# Nanobody design against D,D-heptose 1,7-bisphosphate phosphatase

The surface this nanobody covers consists of an exposed β-strand, the helices flanking it and a few adjoining loops. It belongs to a D,D-heptose 1,7-bisphosphate phosphatase from the Alteromonas/Salinimonas group. All structures and binding effects here come from computation, and none has been measured.

Target sequence: MKKALFLDRDGVINIDKGYVSRVSDFIFVEGIFKVIQRFCDKGMFPVIVTNQSGIGRGMYSEQEFAALSTWMQKQFQAHHLPTIPVYFCPHHPVEGKGQYKKLCNCRKPHAGMLLQAAADHNIDLTQSSLIGDSWRDIEAGENAGLKQLFYVSTNPLPATAIFNSNIKQVATVKEILSLPGCEV

Starting nanobody: QVQLQESGGGLVQAGGSLRLSCAASGRTDSNAVTGWFRQAPGKEREFVAAISWSGRRTYDADSVKGRFAISRDNAKNTVYLQMNSLKPEDTAVYYCAASIFGTGVGLALNYQYWGQGTQVTVSS

A model of the two together, with the target as the first chain:
Amino acid sequence: MKKALFLDRDGVINIDKGYVSRVSDFIFVEGIFKVIQRFCDKGMFPVIVTNQSGIGRGMYSEQEFAALSTWMQKQFQAHHLPTIPVYFCPHHPVEGKGQYKKLCNCRKPHAGMLLQAAADHNIDLTQSSLIGDSWRDIEAGENAGLKQLFYVSTNPLPATAIFNSNIKQVATVKEILSLPGCEV
Amino acid sequence: QVQLQESGGGLVQAGGSLRLSCAASGRTDSNAVTGWFRQAPGKEREFVAAISWSGRRTYDADSVKGRFAISRDNAKNTVYLQMNSLKPEDTAVYYCAASIFGTGVGLALNYQYWGQGTQVTVSS
Repeated sequence: MKKALFLDRDGVINIDKGYVSRVSDFIFVEGIFKVIQRFCDKGMFPVIVTNQSGIGRGMYSEQEFAALSTWMQKQFQAHHLPTIPVYFCPHHPVEGKGQYKKLCNCRKPHAGMLLQAAADHNIDLTQSSLIGDSWRDIEAGENAGLKQLFYVSTNPLPATAIFNSNIKQVATVKEILSLPGCEV
Repeated sequence: QVQLQESGGGLVQAGGSLRLSCAASGRTDSNAVTGWFRQAPGKEREFVAAISWSGRRTYDADSVKGRFAISRDNAKNTVYLQMNSLKPEDTAVYYCAASIFGTGVGLALNYQYWGQGTQVTVSS
């Protein structure tokens, strides 16, 4: 079974400007290529898991999202990274339009995208990690039973809930490279 | 980068069976699904079936449910479409495709890699 590194897109891979759908708005977060490479070198399988309610809200199409994602893969390749599979949730229970308006199990903090990726790629979730910049990402990782969660935020941690997962908070993605346990 | 090569197409009588193969070369473990689409003359390309990399999840279009079965052999990097109880309306060019997306599996726009297609003709 594989050990995975689950990655949020907005705020982890690209700078979060809200509803980023165009190449011209997609700016890679400092250090992310090195972070992904470090985890790949340790034998971890990278997977992107992203809430994309902009699709459901009608702000951009699935076709536009797919085109941006294909461009992003070419940038990974240019940095000697593998192609990274993408799981996305286009739904929103209130603001979604038509088929996209629903309560689903894939929108984080639900674990549905992580569980689906685990089934599809034969991933051991108990030996897997997640990098996210929103508390919803951390909750999705806990709900999936992940081993290690990296919370990229300067916000105070929410009032104590007992988590089975180990949580490490950093101010930036680049700082993950300096953490013990993420040592080379 | 994945290259896909279909084989096994041909002419078959209605009620007959045919098995299509899709051999993959290059890196396949980064694709979430591999599947089959078909296009009849004058019609839009339609989803037929898909299978996850692990083989644990399969997807079937309603029009082929119960008649077609998708499977894979990762030792051979090959995906198969077993087509049973064939009907004249199954006549089409069948395309193998692979996607990095584990979401939106039935949408052709989500597939990045495509084979050249193989003709299936079902005679009455």

Numbering runs sequentially along each chain, without an antibody scheme. At the start, the binder's CDR3 pairs its backbone with the target strand at Val86 and Phe88, CDR2 sits against target Ala119 to Asn122, and CDR1 meets target Thr83 and Tyr87. Every swap is in the binder, and each mutant is built on and compared with the incumbent, the best design so far.

1. Ser30→His, Ser54→Tyr and Gly102→Arg come together. Ser30 hydrogen-bonds to the backbone of target Thr83, Ser54 to that of target Ala119 and Asp120, and Gly102 to that of target Val86. In the presence of these swaps, predicted binding appears sharply diminished, and the starting design stays. The mutant cannot be placed reliably on the target. Crowding is plausible, since small residues all become bulky, but no single swap can be blamed.

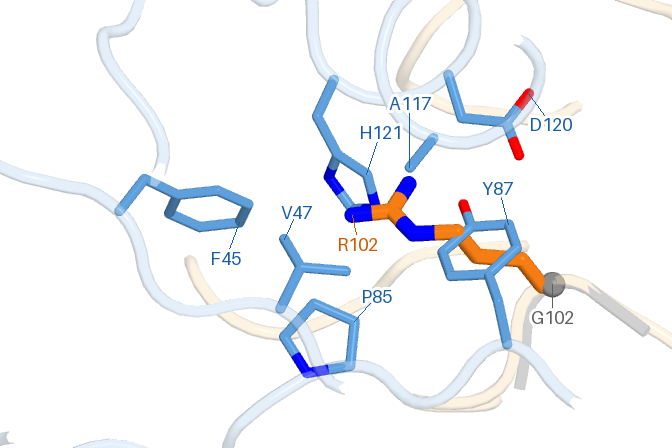
Gly102→Arg, laid onto the earlier design's pose near target Pro85, Tyr87 and Asp120, with the old side chain gray, the new one orange and target residues blue. In every panel, a dashed line is a polar contact in that particular model; the description keeps to bonds found in a majority of the models.

2. This mutant carries Ser52→Thr, Ile100→Val and Gln112→Leu. Ser52 rests on target Asp120, Ile100 lies against target Gln73 and Thr83 while pairing with Val86, and Gln112 grazes target Thr70. The variant is predicted to leave the binder less able to bind, and is dropped. Thr52 keeps its contact and Leu112 settles against target Thr70, but Val100 no longer reaches Gln73. Binder Arg57 also loses its salt bridge to target Asp120, and Ser54 a hydrogen bond there, losses that may outweigh new contacts elsewhere.

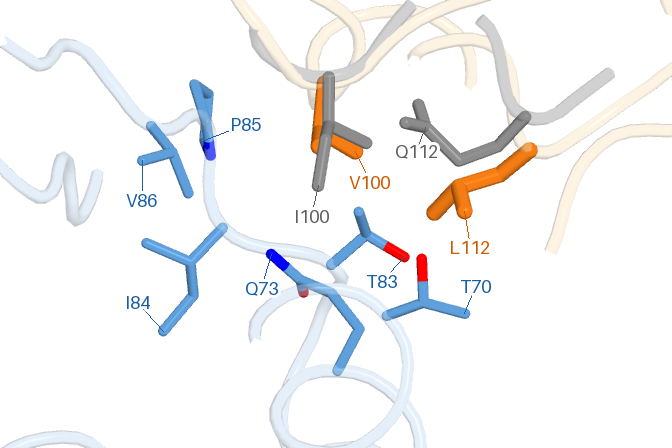
Ile100→Val and Gln112→Leu with target Thr70, Gln73, Thr83 and Val86.

3. Ser54→Gln and Arg57→His are joined by Ile100→Ser. Ser54 bonds to the target backbone, Arg57 touches target Gln116 and forms a salt bridge with Asp120, and Ile100 covers target Gln73 and Thr83. The model output is impaired binding, so the incumbent stays. Gln54 trades the hydrogen bonds for contact with target His121, His57 bonds to target Ala119 without the salt bridge, and Ser100 keeps only the strand pairing. Any of these losses could contribute.

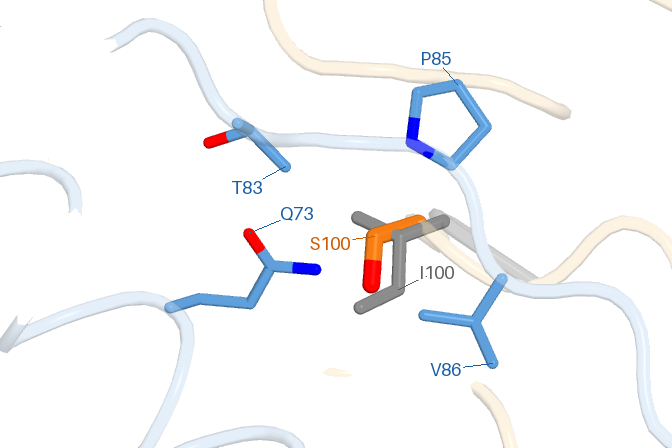
Ile100→Ser with target Gln73, Thr83, Pro85 and Val86.

4. Ser54→Asn is made alone, at the CDR2 residue that bonds to the backbone of target Ala119 and Asp120. With this swap, predicted binding appears greatly diminished, and it is not kept. No dependable bound arrangement emerges. Asparagine is also polar, so the site probably needs serine's short reach and hydroxyl geometry as well as an ability to hydrogen-bond.

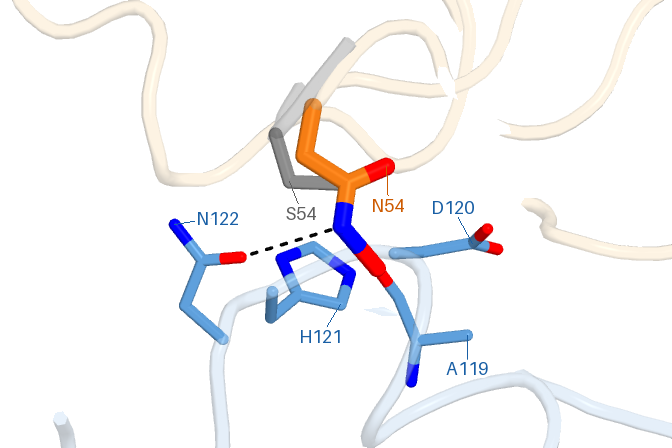
Ser54→Asn with target Ala119, Asp120, His121 and Asn122.

5. Ser30→Gly removes a CDR1 side chain that touches target Thr83 and bonds to its backbone. The variant is expected to leave the binder better able to bind, and becomes the incumbent. Gly30 only skims target Thr83 to Pro85, and CDR3 loses some packing. However, binder Asp29 now forms a salt bridge with target Lys2, contacts Phe45 and makes a backbone hydrogen bond to His121. Glycine's flexibility may let the loop settle more favorably.

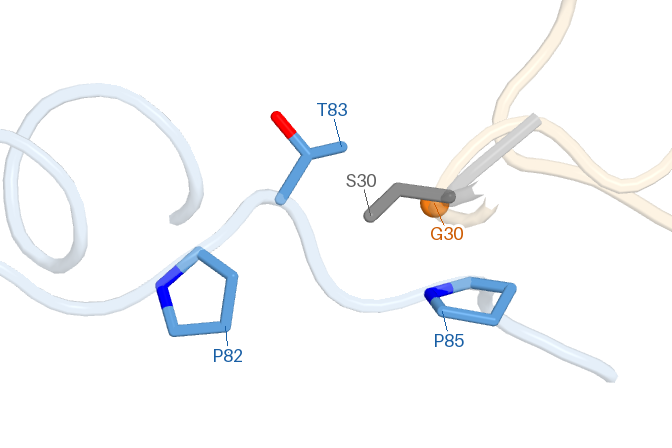
Ser30→Gly with target Pro82, Thr83 and Pro85.

6. Leu107→Arg puts a positive charge at a CDR3 position that just brushes target Glu62. The model output is essentially unaltered binding, and the incumbent stays. Arg107 lies against that glutamate and forms a salt bridge. At the edge of the interface, such a pair may gain little over the interactions both charges already have with water.

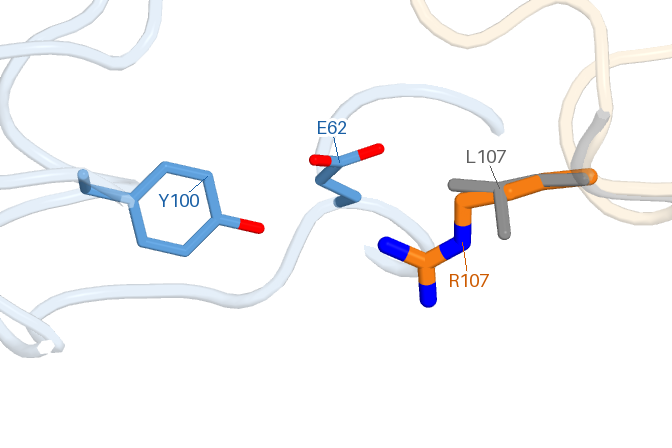
Leu107→Arg with target Glu62 and Tyr100.

7. Gly102→Val adds a branched side chain where CDR3 pairs with the backbone of target Val86. In its presence, predicted binding appears severely diminished, and glycine is retained. The model finds no trustworthy placement for the mutant. A side chain here probably interferes with the close approach that strand pairing requires.

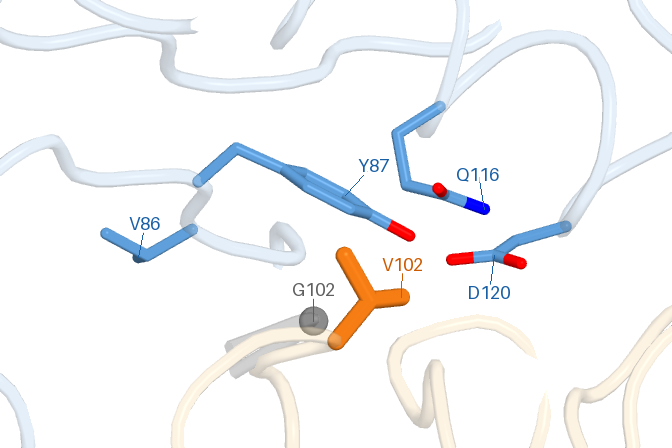
Gly102→Val, laid onto the earlier design's pose, with target Val86, Tyr87, Gln116 and Asp120.

8. Ser54→Ile replaces the hydroxyl facing the backbone of target Ala119 and Asp120 with hydrocarbon. The variant is predicted to leave the binder far less able to bind, and is set aside. Ile54 touches target Asn122, but serine's hydrogen bonds are gone, and binder Trp53 parts from target Lys2. Nonpolar contact seems a poor substitute for bonds to the target's main chain.

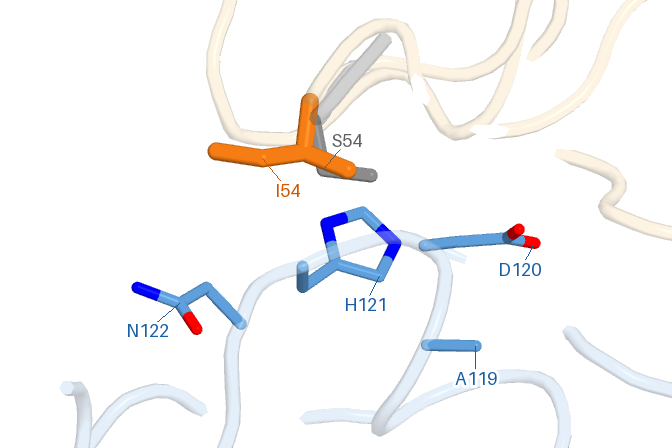
Ser54→Ile with target Ala119, Asp120, His121 and Asn122.

9. Ala32→Pro alters a CDR1 residue resting on target Tyr87. The model output is improved binding, and this mutant takes over as incumbent, with Gly30 retained. Pro32 keeps the tyrosine contact and adds target Pro85 and His121, although binder Ser54 loses one of its bonds to target Asp120. The proline ring likely fills the space between these target rings more fully, and may also stiffen the loop.

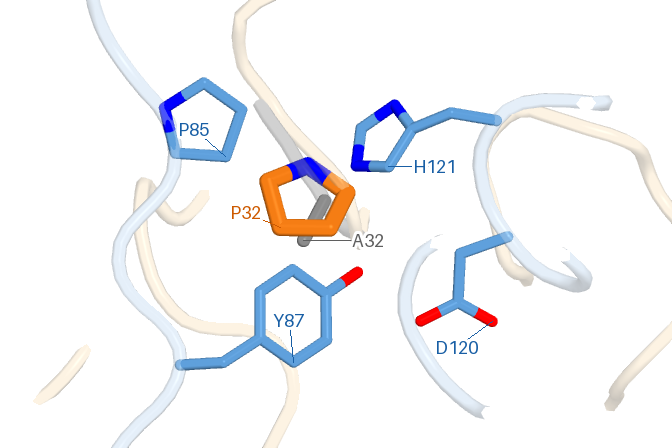
Ala32→Pro with target Pro85, Tyr87, Asp120 and His121.

10. Asn31→Asp introduces a negative charge at a residue in glancing contact with target Thr83 and His121. With this swap, predicted binding appears diminished, so the incumbent stands. Asp31 still skims target Thr83, while binder Arg27 loses contact with target Pro82. These small changes do not clearly explain the result, though a charge with no partner may be costly.

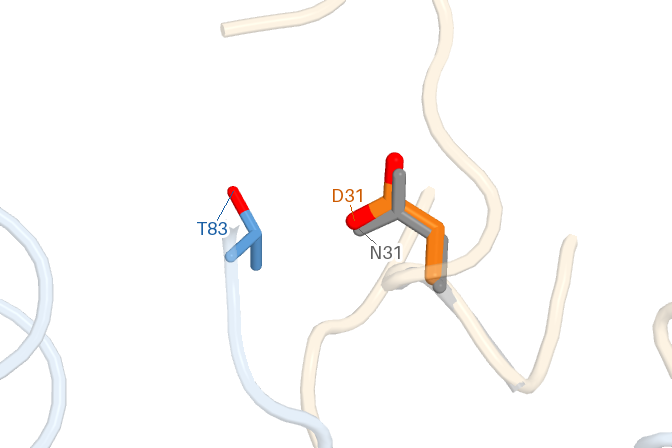
Asn31→Asp with target Thr83.

11. Gly102→Ile changes the residue paired with target Val86. The variant is expected to leave the binder less able to bind, and is not carried forward. Ile102 contacts target Tyr87 and Gln116 but gives up the backbone bond, while binder Pro32 and Ser52 lose their contacts with target Tyr87 and Asp120, respectively. The side chain apparently displaces its neighbors. Its added packing may explain why the penalty is milder than valine's, so size alone does not set the cost.

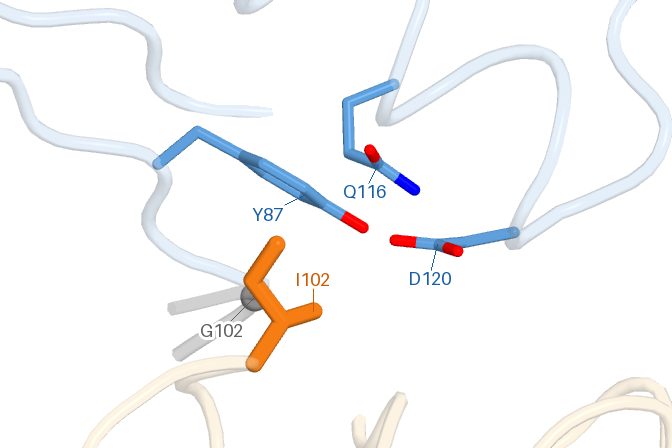
Gly102→Ile with target Tyr87, Gln116 and Asp120.

12. Leu107→Arg returns, now with Pro32 in place and the leucine still only grazing target Glu62. The model output is practically unaltered binding, and the incumbent is kept. The salt bridge to the glutamate forms again, which suggests that this pairing is easy to make but worth little by itself.

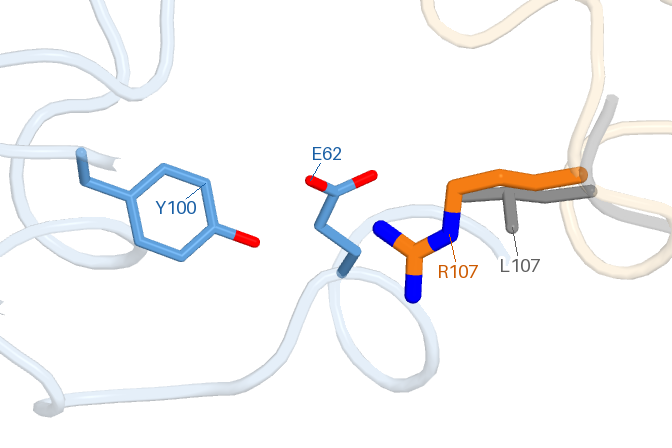
Leu107→Arg with target Glu62 and Tyr100.

13. This mutant combines Arg27→Tyr, Ser54→Leu and Leu109→His. Arg27 touches target Pro82, Ser54 bonds to target Ala119 and Asp120, and Leu109 lies on target Glu62 and Gln63. In the presence of these swaps, predicted binding appears diminished, and none is kept. Tyr27 finds no lasting partner, while His109 preserves the leucine's contacts. Leu54 spreads over target Asp120 to Asn122 without hydrogen bonds, and binder Pro32 leaves target Tyr87 and His121. Losing the serine is a likely contributor, though it is not isolated here.

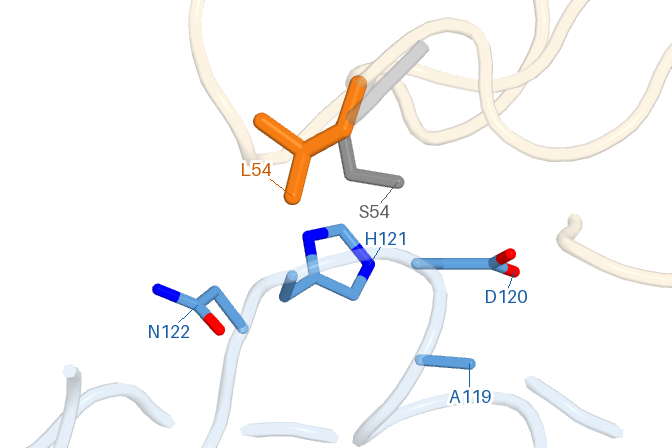
Ser54→Leu with target Ala119, Asp120, His121 and Asn122.

14. Ser52→Arg places a long, positive side chain where serine touches target Asp120. The variant is predicted to leave the binder much less able to bind, and is dropped. Arg52 does form a salt bridge with the aspartate, but binder Trp53 loses target Lys2, Ser54 its backbone pairing with Asp120, and Arg56 its bond to Asn122. Making room for arginine probably pushes CDR2 out of position.

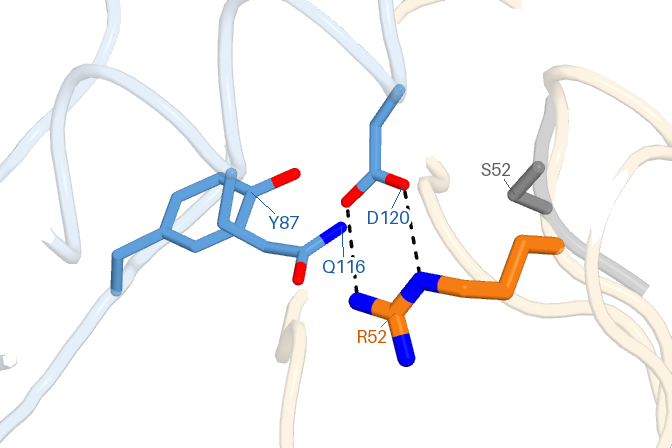
Ser52→Arg with target Tyr87, Gln116 and Asp120.

15. Asn31→Ile, Leu107→Arg and Asn110→Leu all change lightly engaged residues. Asn31 skims target Thr83 and His121, Leu107 target Glu62, and Asn110 target Glu62 and Ala66. The model output is improved binding, and all three swaps enter the incumbent. Ile31 remains peripheral, Arg107 pairs with target Glu62, and Leu110 meets target Phe88. Binder Arg27 gains target Gln77 and Leu81, and Ser54 recovers its lost bond, while Asp29 gives up its earlier gains. Leucine against an aromatic ring is a plausible benefit, especially as Arg107 alone was neutral, but the credit cannot be divided.

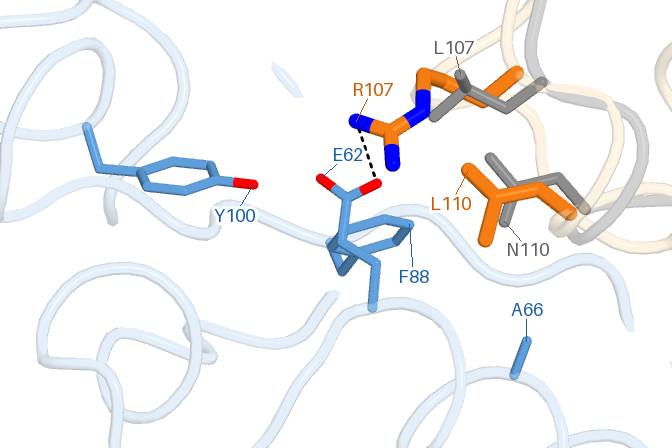
Asn110→Leu and Leu107→Arg with target Glu62, Ala66, Phe88 and Tyr100.

16. Asp29→Ser comes with Ile100→Val and Arg107→Gln. Asp29 now only brushes target Thr83, Ile100 touches target Ser69 and Gln73 while pairing with Val86, and Arg107 pairs with target Glu62. With these swaps, predicted binding appears largely unaffected, and the incumbent stays. Ser29 remains marginal, Val100 keeps the strand pairing and contacts target Gln73 and Thr83, and Gln107 hydrogen-bonds to target Glu62. Each replacement seems to do roughly its predecessor's job.

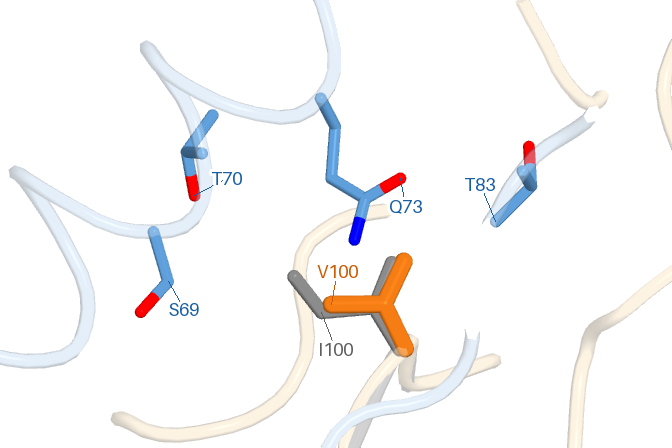
Ile100→Val with target Ser69, Thr70, Gln73 and Thr83.

17. Phe101→His changes the CDR3 ring nestled among target Phe65, Ala66, Ser69, Val86 and Phe88. The variant is expected to leave the binder about as able to bind, and phenylalanine is retained. His101 loses target Phe65 but keeps the other contacts and hydrogen-bonds to Ser69, while binder Arg57 loses a bond to target Gln116. The new polar contact may offset the smaller ring's reduced packing.

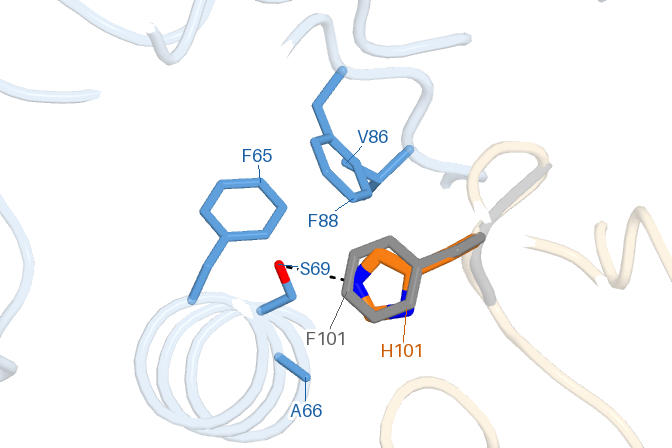
Phe101→His with target Phe65, Ala66, Ser69, Val86 and Phe88.

The best design overall is mutant 15, which carries Ser30→Gly, Asn31→Ile, Ala32→Pro, Leu107→Arg and Asn110→Leu. Its interface is modelled with confidence, and it is predicted to bind far better than the starting nanobody.

Final nanobody: QVQLQESGGGLVQAGGSLRLSCAASGRTDGIPVTGWFRQAPGKEREFVAAISWSGRRTYDADSVKGRFAISRDNAKNTVYLQMNSLKPEDTAVYYCAASIFGTGVGRALLYQYWGQGTQVTVSS

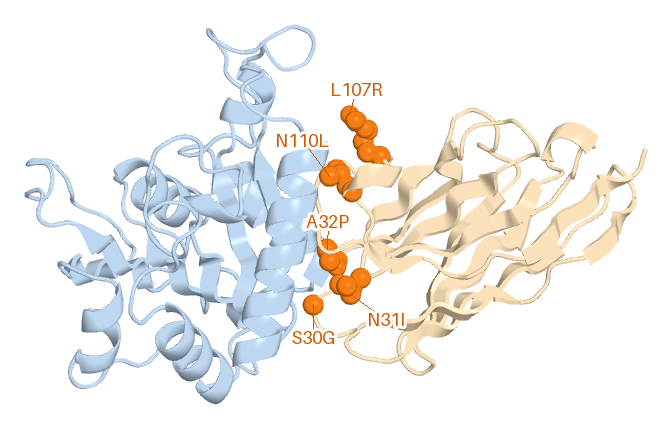
The whole final complex, with the target pale blue, the binder pale orange and side chains that differ from the start as orange spheres.

The predictions favor a binder whose CDR3 pairs with the target strand at Val86 and Phe88, with glycine at binder position 102. Beside it, a hydrophobic residue suits position 100, and a flat ring, phenylalanine or histidine, suits 101 between the target's strand and helix. Leucine at 110 adds contact with target Phe88, though it was never tested alone.

In CDR2, they favor serine at 54 for the backbone of target Ala119 and Asp120, since every mutant replacing it fares worse, and a small residue at 52. In CDR1, glycine at 30 and proline at 32 each improve predicted binding.

The swaps to avoid add bulk at binder positions 52, 54 or 102, or put aspartate at 31. An extra salt bridge is not enough by itself: the one to target Glu62 is neutral in the predictions, and the one from position 52 to target Asp120 comes with a large loss.